Side-chain changes in a minibinder against Mesotoga Mini-ribonuclease 3

A helical arginine stands out at this site on Mini-ribonuclease 3 from Mesotoga, offering a binder both a charged tip and a long stem to pack against. Every effect on binding described here came from a computed assessment of modelled structures, with nothing measured in an experiment.

Target sequence: MSENSRELSTESMNISDERSGEKLPDVLFQTFADPERLSLDSLSYVGDAVYTLFFRLSTLSRAHRRAGVQHDIVSEYVSARGQHRALEILMPLLTKEEKSLVRRGYNSRGAKKHGDDEDYRMATALEALVGYLYLKGELGHLRELLERVV

Starting binder, 94 residues: SLADRIDDLLDDLFDLYFELLADGEAALADEAQALLERLVDAKDDIDEEDDPELKREFAREIADEYREFLDIAEEAGYPIPDSEENLRAFLRDN

The two are predicted to dock like this:
């Protein structure tokens, strides 16, 4: 199989495909061609990391105090309950297309595996949106939304 | 399929839930949330049921619960557009 297929196929990223060190920074900031075709679980998986990173970075200027205080602040935002509250703030600001993605995330198999925990279902939905916007390269829009939550 | 029709009901209800929260209608939002959970669970139950008569009975039960909420929401000033068409389509697929 030629190397050509890895850029367009997008069926899976081969984790053992160890490119040069110069490629790792590109992966972190590279957009994904069709994020709307990724599974909701994959979007939420990426979105969890992006959301957490945003709040860890956002609290650095406020956390010139002790690291334990920063950890407590960040934990409140990234908890399932905190993410559900964030979605309540953000939902009126979303486009029809973004609302549709959130609804699908809420109803995804990953969200349902936690039983009757509505906070977790809502948090998974928010993470799917965050992952989508990040991979789409809509970083200005994503930043604007997440700053409303702070 | 019947599960696909539940997705249509879920979509309408999901939007209403957040509208109710934004307007401070906490009691009605709690009812909407309970119905959301009910619909999510119903998708799994319907997919696992093999008896077509039991599926139809379950679908009628869901439609009755959904319609009852729609009536309460409409009296409170929150009609859902196209809800009767979606409910008719849901029952027709039985």
């Amino acid at each position: 199989m030629s190397e050509n297929s890895r850029e367009l196929s997008t069926e899976s990223m081969n984790i053992s495909d160890e490119r040069s060190g110069e490629k790792l920074p590109d992966v972190l900031f590279q957009t994904f061609a069709d994020p709307e075709r990724l599974s909701l679980d994959s979007l939420s998986y990426v979105g969890d990391a992006v959301y957490t990173l945003f709040f860890r970075l956002s609290t650095l200027s406020r956390a010139h105090r002790r690291a334990g205080v920063q950890h407590d602040i960040v934990s409140e935002y990234v908890s399932a309950r905190g993410q559900h509250r964030a979605l309540e703030i953000l939902m009126p600001l979303l486009t029809k297309e973004e609302k549709s993605l959130v609804r699908r995330g809420y109803n995804s198999r990953g969200a349902k595996k936690h039983g009757d925990d509505e906070d977790y279902r809502m948090a998974t939905a928010l993470e799917a949106l965050v992952g989508y916007l990040y991979l789409k390269g809509e970083l200005g829009h994503l930043r604007e939304l997440l700053e409303r939550v702070v | 399929s019947l599960a696909d029709r539940i997705d249509d009901l879920l979509d309408d209800l999901f939007d209403l839930y957040f509208e109710l929260l934004a307007d401070g209608e906490a009691a009605l939002a709690d009812e909407a949330q309970a119905l959301l959970e009910r619909l999510v669970d119903a998708k799994d139950d319907i997919d696992e049921e093999d008896d077509p008569e039991l599926k139809r009975e379950f679908a009628r039960e869901i439609a009755d619960e959904y319609r009852e909420f729609l009536d309460i929401a409409e009296e409170a000033g929150y009609p859902i557009p196209d809800s009767e068409e979606n409910l008719r389509a849901f029952l027709r697929d039985n």

That arginine, Arg103, initially formed salt bridges with Asp11 and Asp15 on the binder's helix 1, while helix 2 reached toward the target's Lys112, Glu118 and Arg121. Each round mutated the best design so far, called the parent, and was compared with it.

Round 1 tried Phe14Trp in helix 1, which was expected to hurt badly. The phenylalanine had nestled among the target's Met91, Val102, Arg103, Tyr106 and Met122, and with tryptophan the binder could not be placed reliably. The larger ring probably did not fit that space.

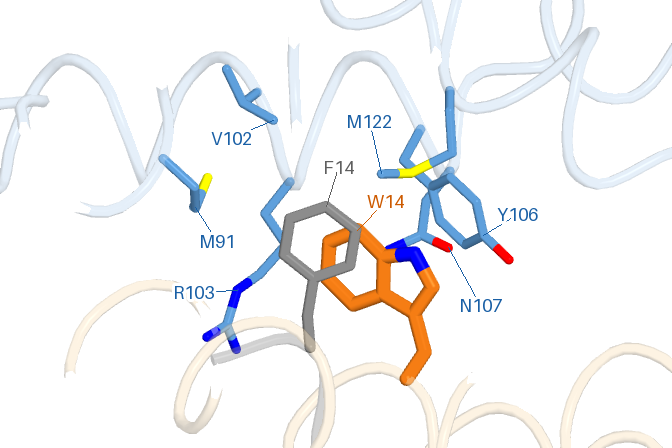
Phe14Trp, with the old side chain in gray, the new one in orange, and target residues including Met91, Arg103 and Tyr106 in blue. Only one of the repeated predictions is pictured each time, with dashes for its possible hydrogen bonds; the text follows the consensus of the predictions, so the two can differ.

Round 2, Asp41His in helix 2, was expected to make little difference, and the parent stayed. The aspartate had formed a salt bridge with the target's Arg121 while sitting near its like-charged Asp116. Histidine hydrogen-bonded to Asp116 instead, and binder Val40 lost its packing against Arg121, so gains and losses may have cancelled.

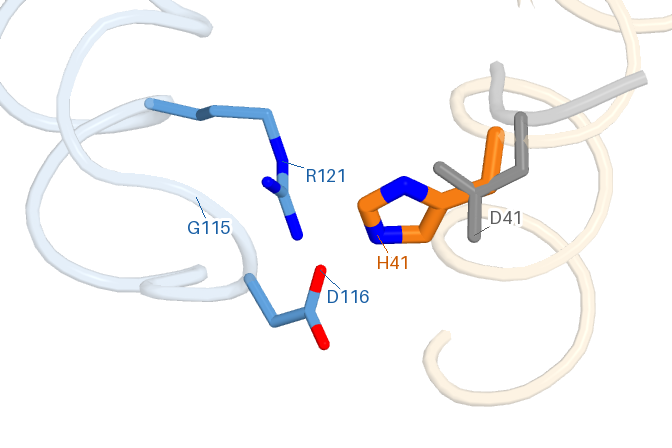
Asp41His beside the target's Gly115, Asp116 and Arg121.

Asp41Arg, in round 3, was expected neither to help nor to hurt, and was not kept. It exchanged the salt bridge to the target's Arg121 for one to Asp116. With both charges nearby on the target, either charge at position 41 plausibly meets a mix of attraction and repulsion.

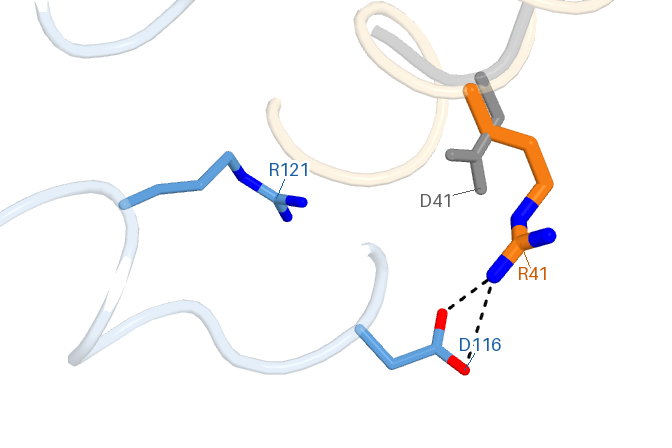
Asp41Arg with the target's Asp116 and Arg121.

Round 4 made Asp15Ala in helix 1, which was expected to help and became the parent. Alanine gave up the salt bridge to the target's Arg103 and made no lasting contact, but the binder shifted: its Asp7 now paired with Arg103, Leu10 packed against that arginine, and Asp11 hydrogen-bonded to the target's Ser100. Hydrogen bonds from Asp7 and Tyr17 to the target's Asn107 and His84 were lost, as was Phe14's contact with Met122. The benefit seemed to lie in the new seating as a whole.

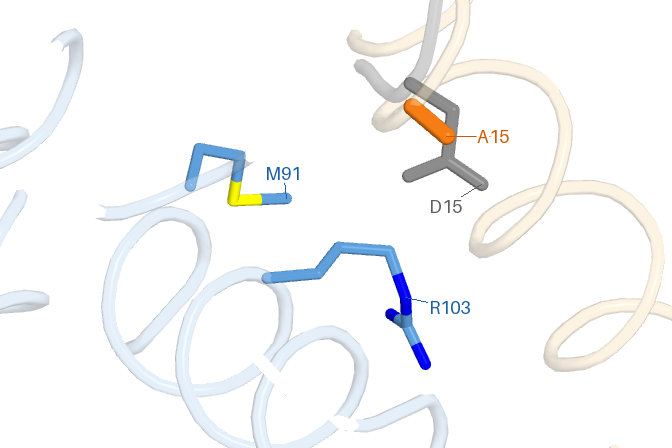
Asp15Ala near the target's Met91 and Arg103.

In round 5, Asp7Ala + Asp11Glu + Glu37Tyr was expected to hurt severely. In the parent, both aspartates had paired with the target's Arg103, and Glu37 in helix 2 with its Lys112 and Arg121. The variant gave no trustworthy complex. Removing acids that faced this basic surface was a likely cause, though no single mutation could be blamed.

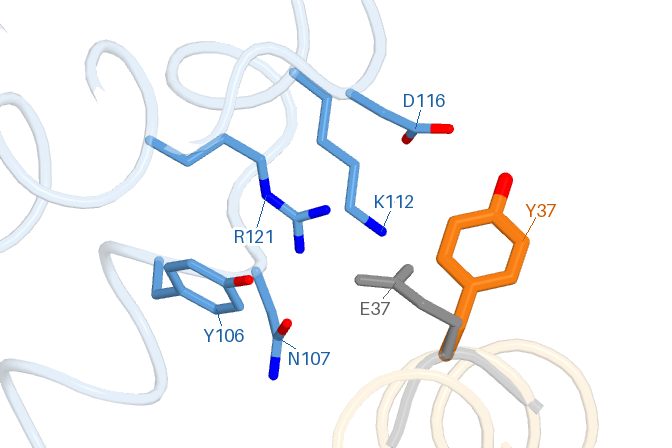
Glu37Tyr, with the variant laid onto the parent's pose, near the target's Tyr106, Lys112 and Arg121.

Round 6 combined Asp11Asn + Gln33Arg + Leu36Tyr, with no appreciable change expected, so the parent stood. Asn11 held the target's Arg103 by a hydrogen bond in place of a salt bridge, and no longer hydrogen-bonded to Ser100. In helix 2, Arg33 kept glutamine's hydrogen bond to the target's Tyr106 and formed salt bridges with Asp116 and Glu118, but approached the positive Arg121. Tyr36 extended leucine's contact with Tyr106 to Arg103 and Asn107, while binder Glu37 lost its bridge to Lys112. The flat result could have concealed opposing effects.

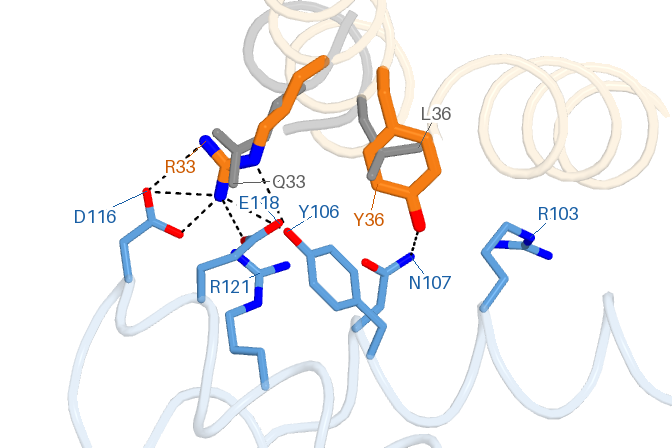
Gln33Arg and Leu36Tyr among the target's Arg103, Tyr106, Asn107, Asp116, Glu118 and Arg121.

Round 7 tested Glu37Leu alone, and it was expected to hurt greatly. Leucine could not replace the glutamate's salt bridges to the target's Lys112 and Arg121, and no dependable binding mode emerged. Together with round 5, this suggested that an acid mattered here.

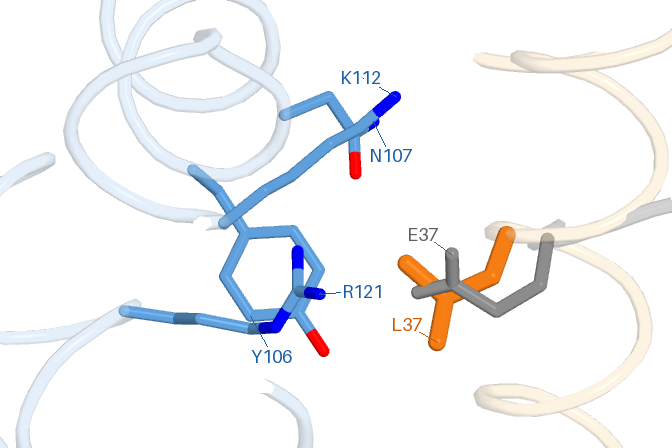
Glu37Leu with the target's Tyr106, Asn107, Lys112 and Arg121.

Round 8 put Phe14Trp into the parent carrying Ala15, where it was again expected to hurt badly. Phenylalanine's packing against the target's Met91, Val102, Arg103 and Tyr106 gave way to an uncertain placement of the binder. The shifted seating had apparently made no room for tryptophan.

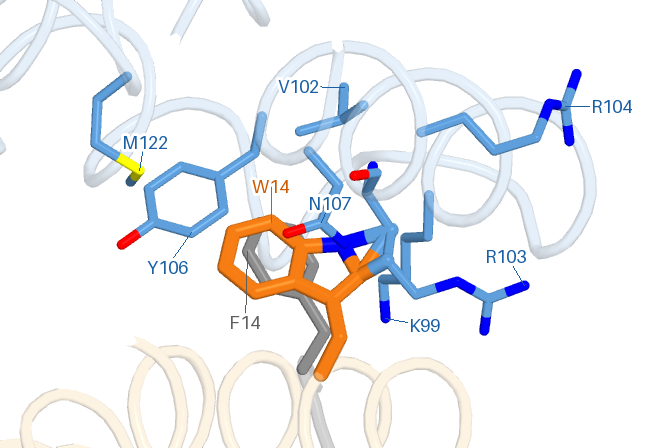
Phe14Trp amid target residues including Val102, Arg103, Tyr106 and Met122.

Phe18Ile + Asp44Arg + Glu84Ile, in round 9, was expected to help a great deal, and all three were carried forward. In helix 1, Ile18 retained phenylalanine's packing against the target's Glu88, Met91 and Met122, though not Leu87 in this model, and binder Asp8 gained a salt bridge to the target's Lys96. Binder positions 44 (helix 2) and 84 (helix 4) had no stable target contact before or after. A smaller residue at 18 may have let the helix settle, but the contacts did not clearly explain so large a gain, and the mutations were never separated.

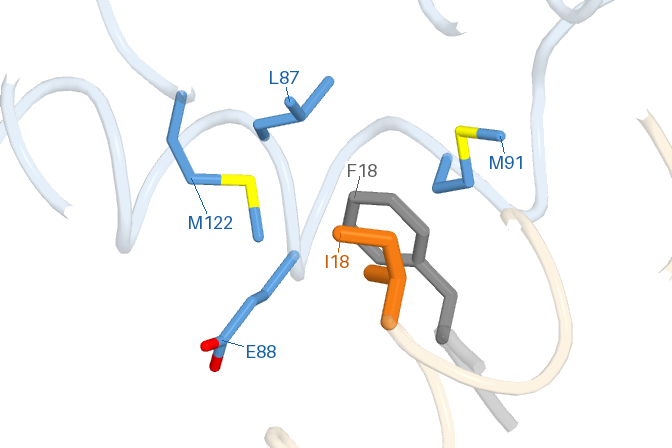
Phe18Ile with the target's Leu87, Glu88, Met91 and Met122.

Round 10 brought Phe14Ile + Leu28Asp + Gln33Phe, a set expected to hurt heavily. It removed the ring at 14 and Gln33's hydrogen bonds to the target's Tyr106 and Glu118, and put a charge at 28, a helix 2 position without regular target contact. The complex could not be modelled convincingly, and any of these changes might have contributed.

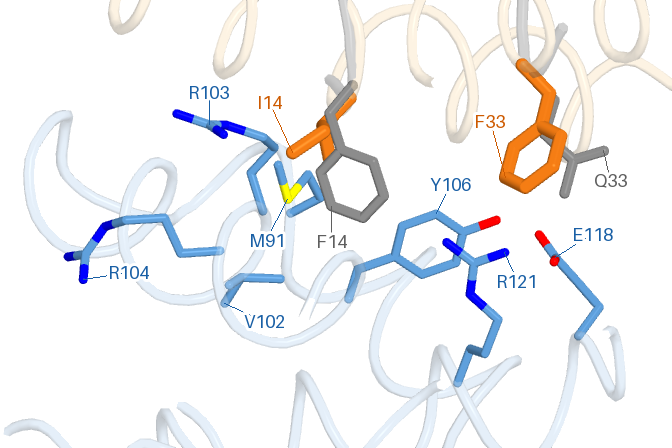
Phe14Ile and Gln33Phe, overlaid on the parent's pose, with target residues including Met91, Arg103, Tyr106 and Glu118.

For round 11, Ala22Asn in helix 1 was expected to leave binding about the same, and alanine stayed. Both residues rested against the target's Glu88, and asparagine added a hydrogen bond to its backbone. Such a bond may only repay the cost of taking an amide out of water.

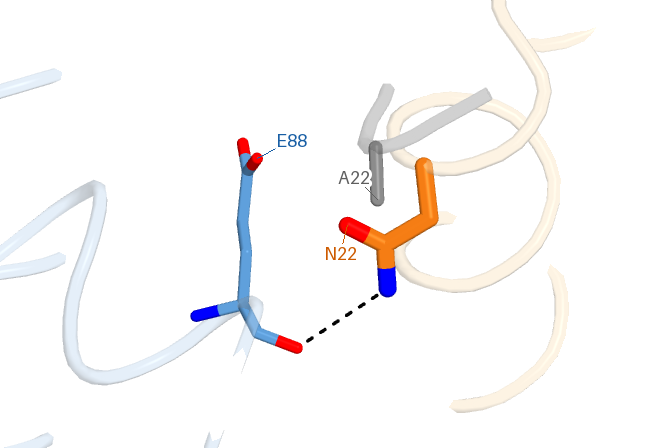
Ala22Asn next to the target's Glu88.

Round 12, Asp8Trp + Ala15Met + Leu21Tyr, all in helix 1, was expected to hurt sharply. Trp8 only grazed the target's Lys96, where aspartate had made a salt bridge. Met15 packed against the target's Met91 and Lys99, and Tyr21 against His84, where their predecessors had made only glancing contacts, but binder Ile18 lost touch with Glu88. The added bulk apparently could not make up for those losses, or was itself a burden.

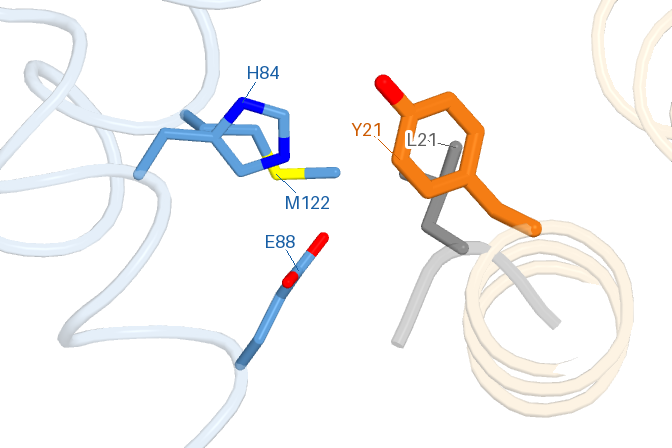
Leu21Tyr near the target's His84, Glu88 and Met122.

Round 13 took Leu36Tyr by itself. It was expected to help, and the variant became the parent. Leucine had touched only the target's Tyr106, whereas tyrosine lay against Arg103, Tyr106 and Asn107 and hydrogen-bonded to Asn107. Binder Asp11 also gained packing against Arg103, although Gln33 lost its hydrogen bond to the target's Glu118, and Glu37 its bridge to Lys112. A ring with a polar tip seemed to suit this partly polar patch, and its companions in round 6 had probably masked the benefit.

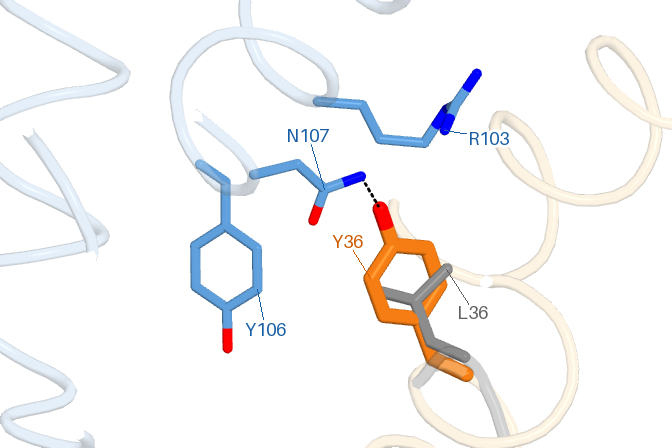
Leu36Tyr with the target's Arg103, Tyr106 and Asn107.

In round 14, Phe14Leu + Leu21Phe + Val40Leu was expected to hurt greatly. Leu21 had only brushed the target's His84, Glu88 and Met122, and Val40 its Asn107, while Phe14 had been well packed. The variant had no reliable bound position. Loss of the ring at 14 was a natural suspect, but it was not tested alone here.

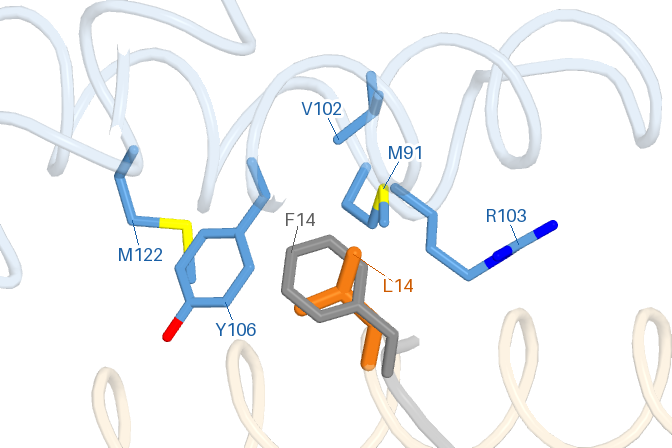
Phe14Leu among the target's Met91, Val102, Arg103, Tyr106 and Met122.

Round 15 tried Phe14Pro, which was expected to hurt severely. The ring that had lain against the target's Met91, Val102, Arg103 and Tyr106 was gone, and no credible complex remained. Proline also lacks the backbone hydrogen a helix needs, so it may have distorted helix 1.

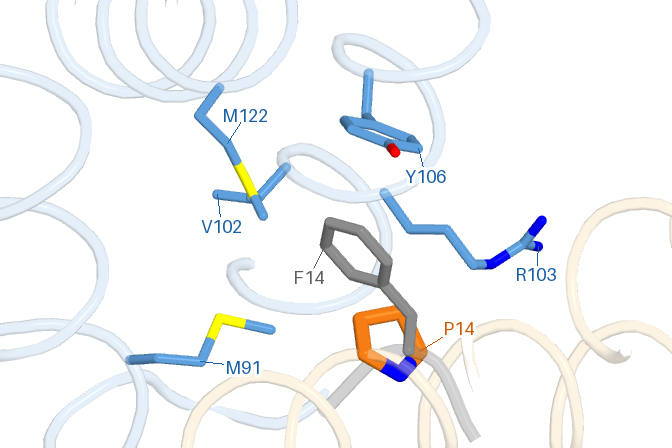
Phe14Pro, superimposed on the parent's pose, with the target's Met91, Val102, Arg103, Tyr106 and Met122.

The best design overall came from round 13. It carried Asp15Ala + Phe18Ile + Leu36Tyr + Asp44Arg + Glu84Ile, had a confidently modelled interface, and was predicted to bind far better than the start.

Final binder: SLADRIDDLLDDLFALYIELLADGEAALADEAQALYERLVDAKRDIDEEDDPELKREFAREIADEYREFLDIAEEAGYPIPDSIENLRAFLRDN

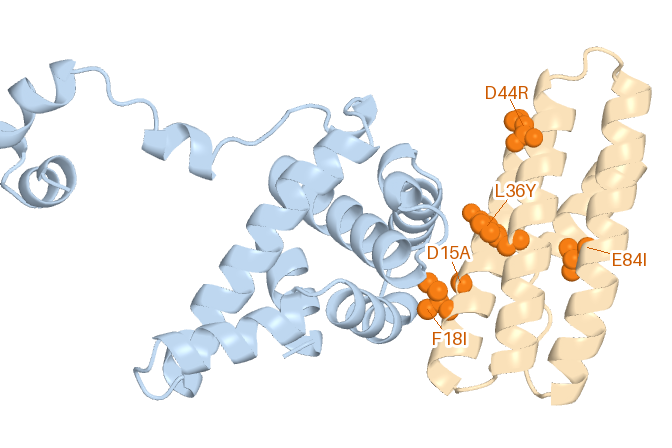
The whole final complex, with the target in pale blue, the binder in pale orange, and side chains that differ from the start as orange spheres.

The predictions favored a binder built around phenylalanine at 14, set against the target's Met91, Val102, Arg103 and Tyr106, with tyrosine at 36 reaching Asn107 and glutamate at 37 pairing with Arg121. Near the target's Arg103 they preferred alanine to aspartate at 15, leaving binder Asp7 and Asp11 to make the salt bridges. The favored design also paired Asp8 with the target's Lys96 and set Ile18 against Leu87, Glu88, Met91 and Met122, though neither position was varied alone. The predictions argued against replacing Phe14, putting a hydrophobic residue at 37, or enlarging 8, 15 and 21 together, and they gave no reward for new polar contacts at 22 or 41.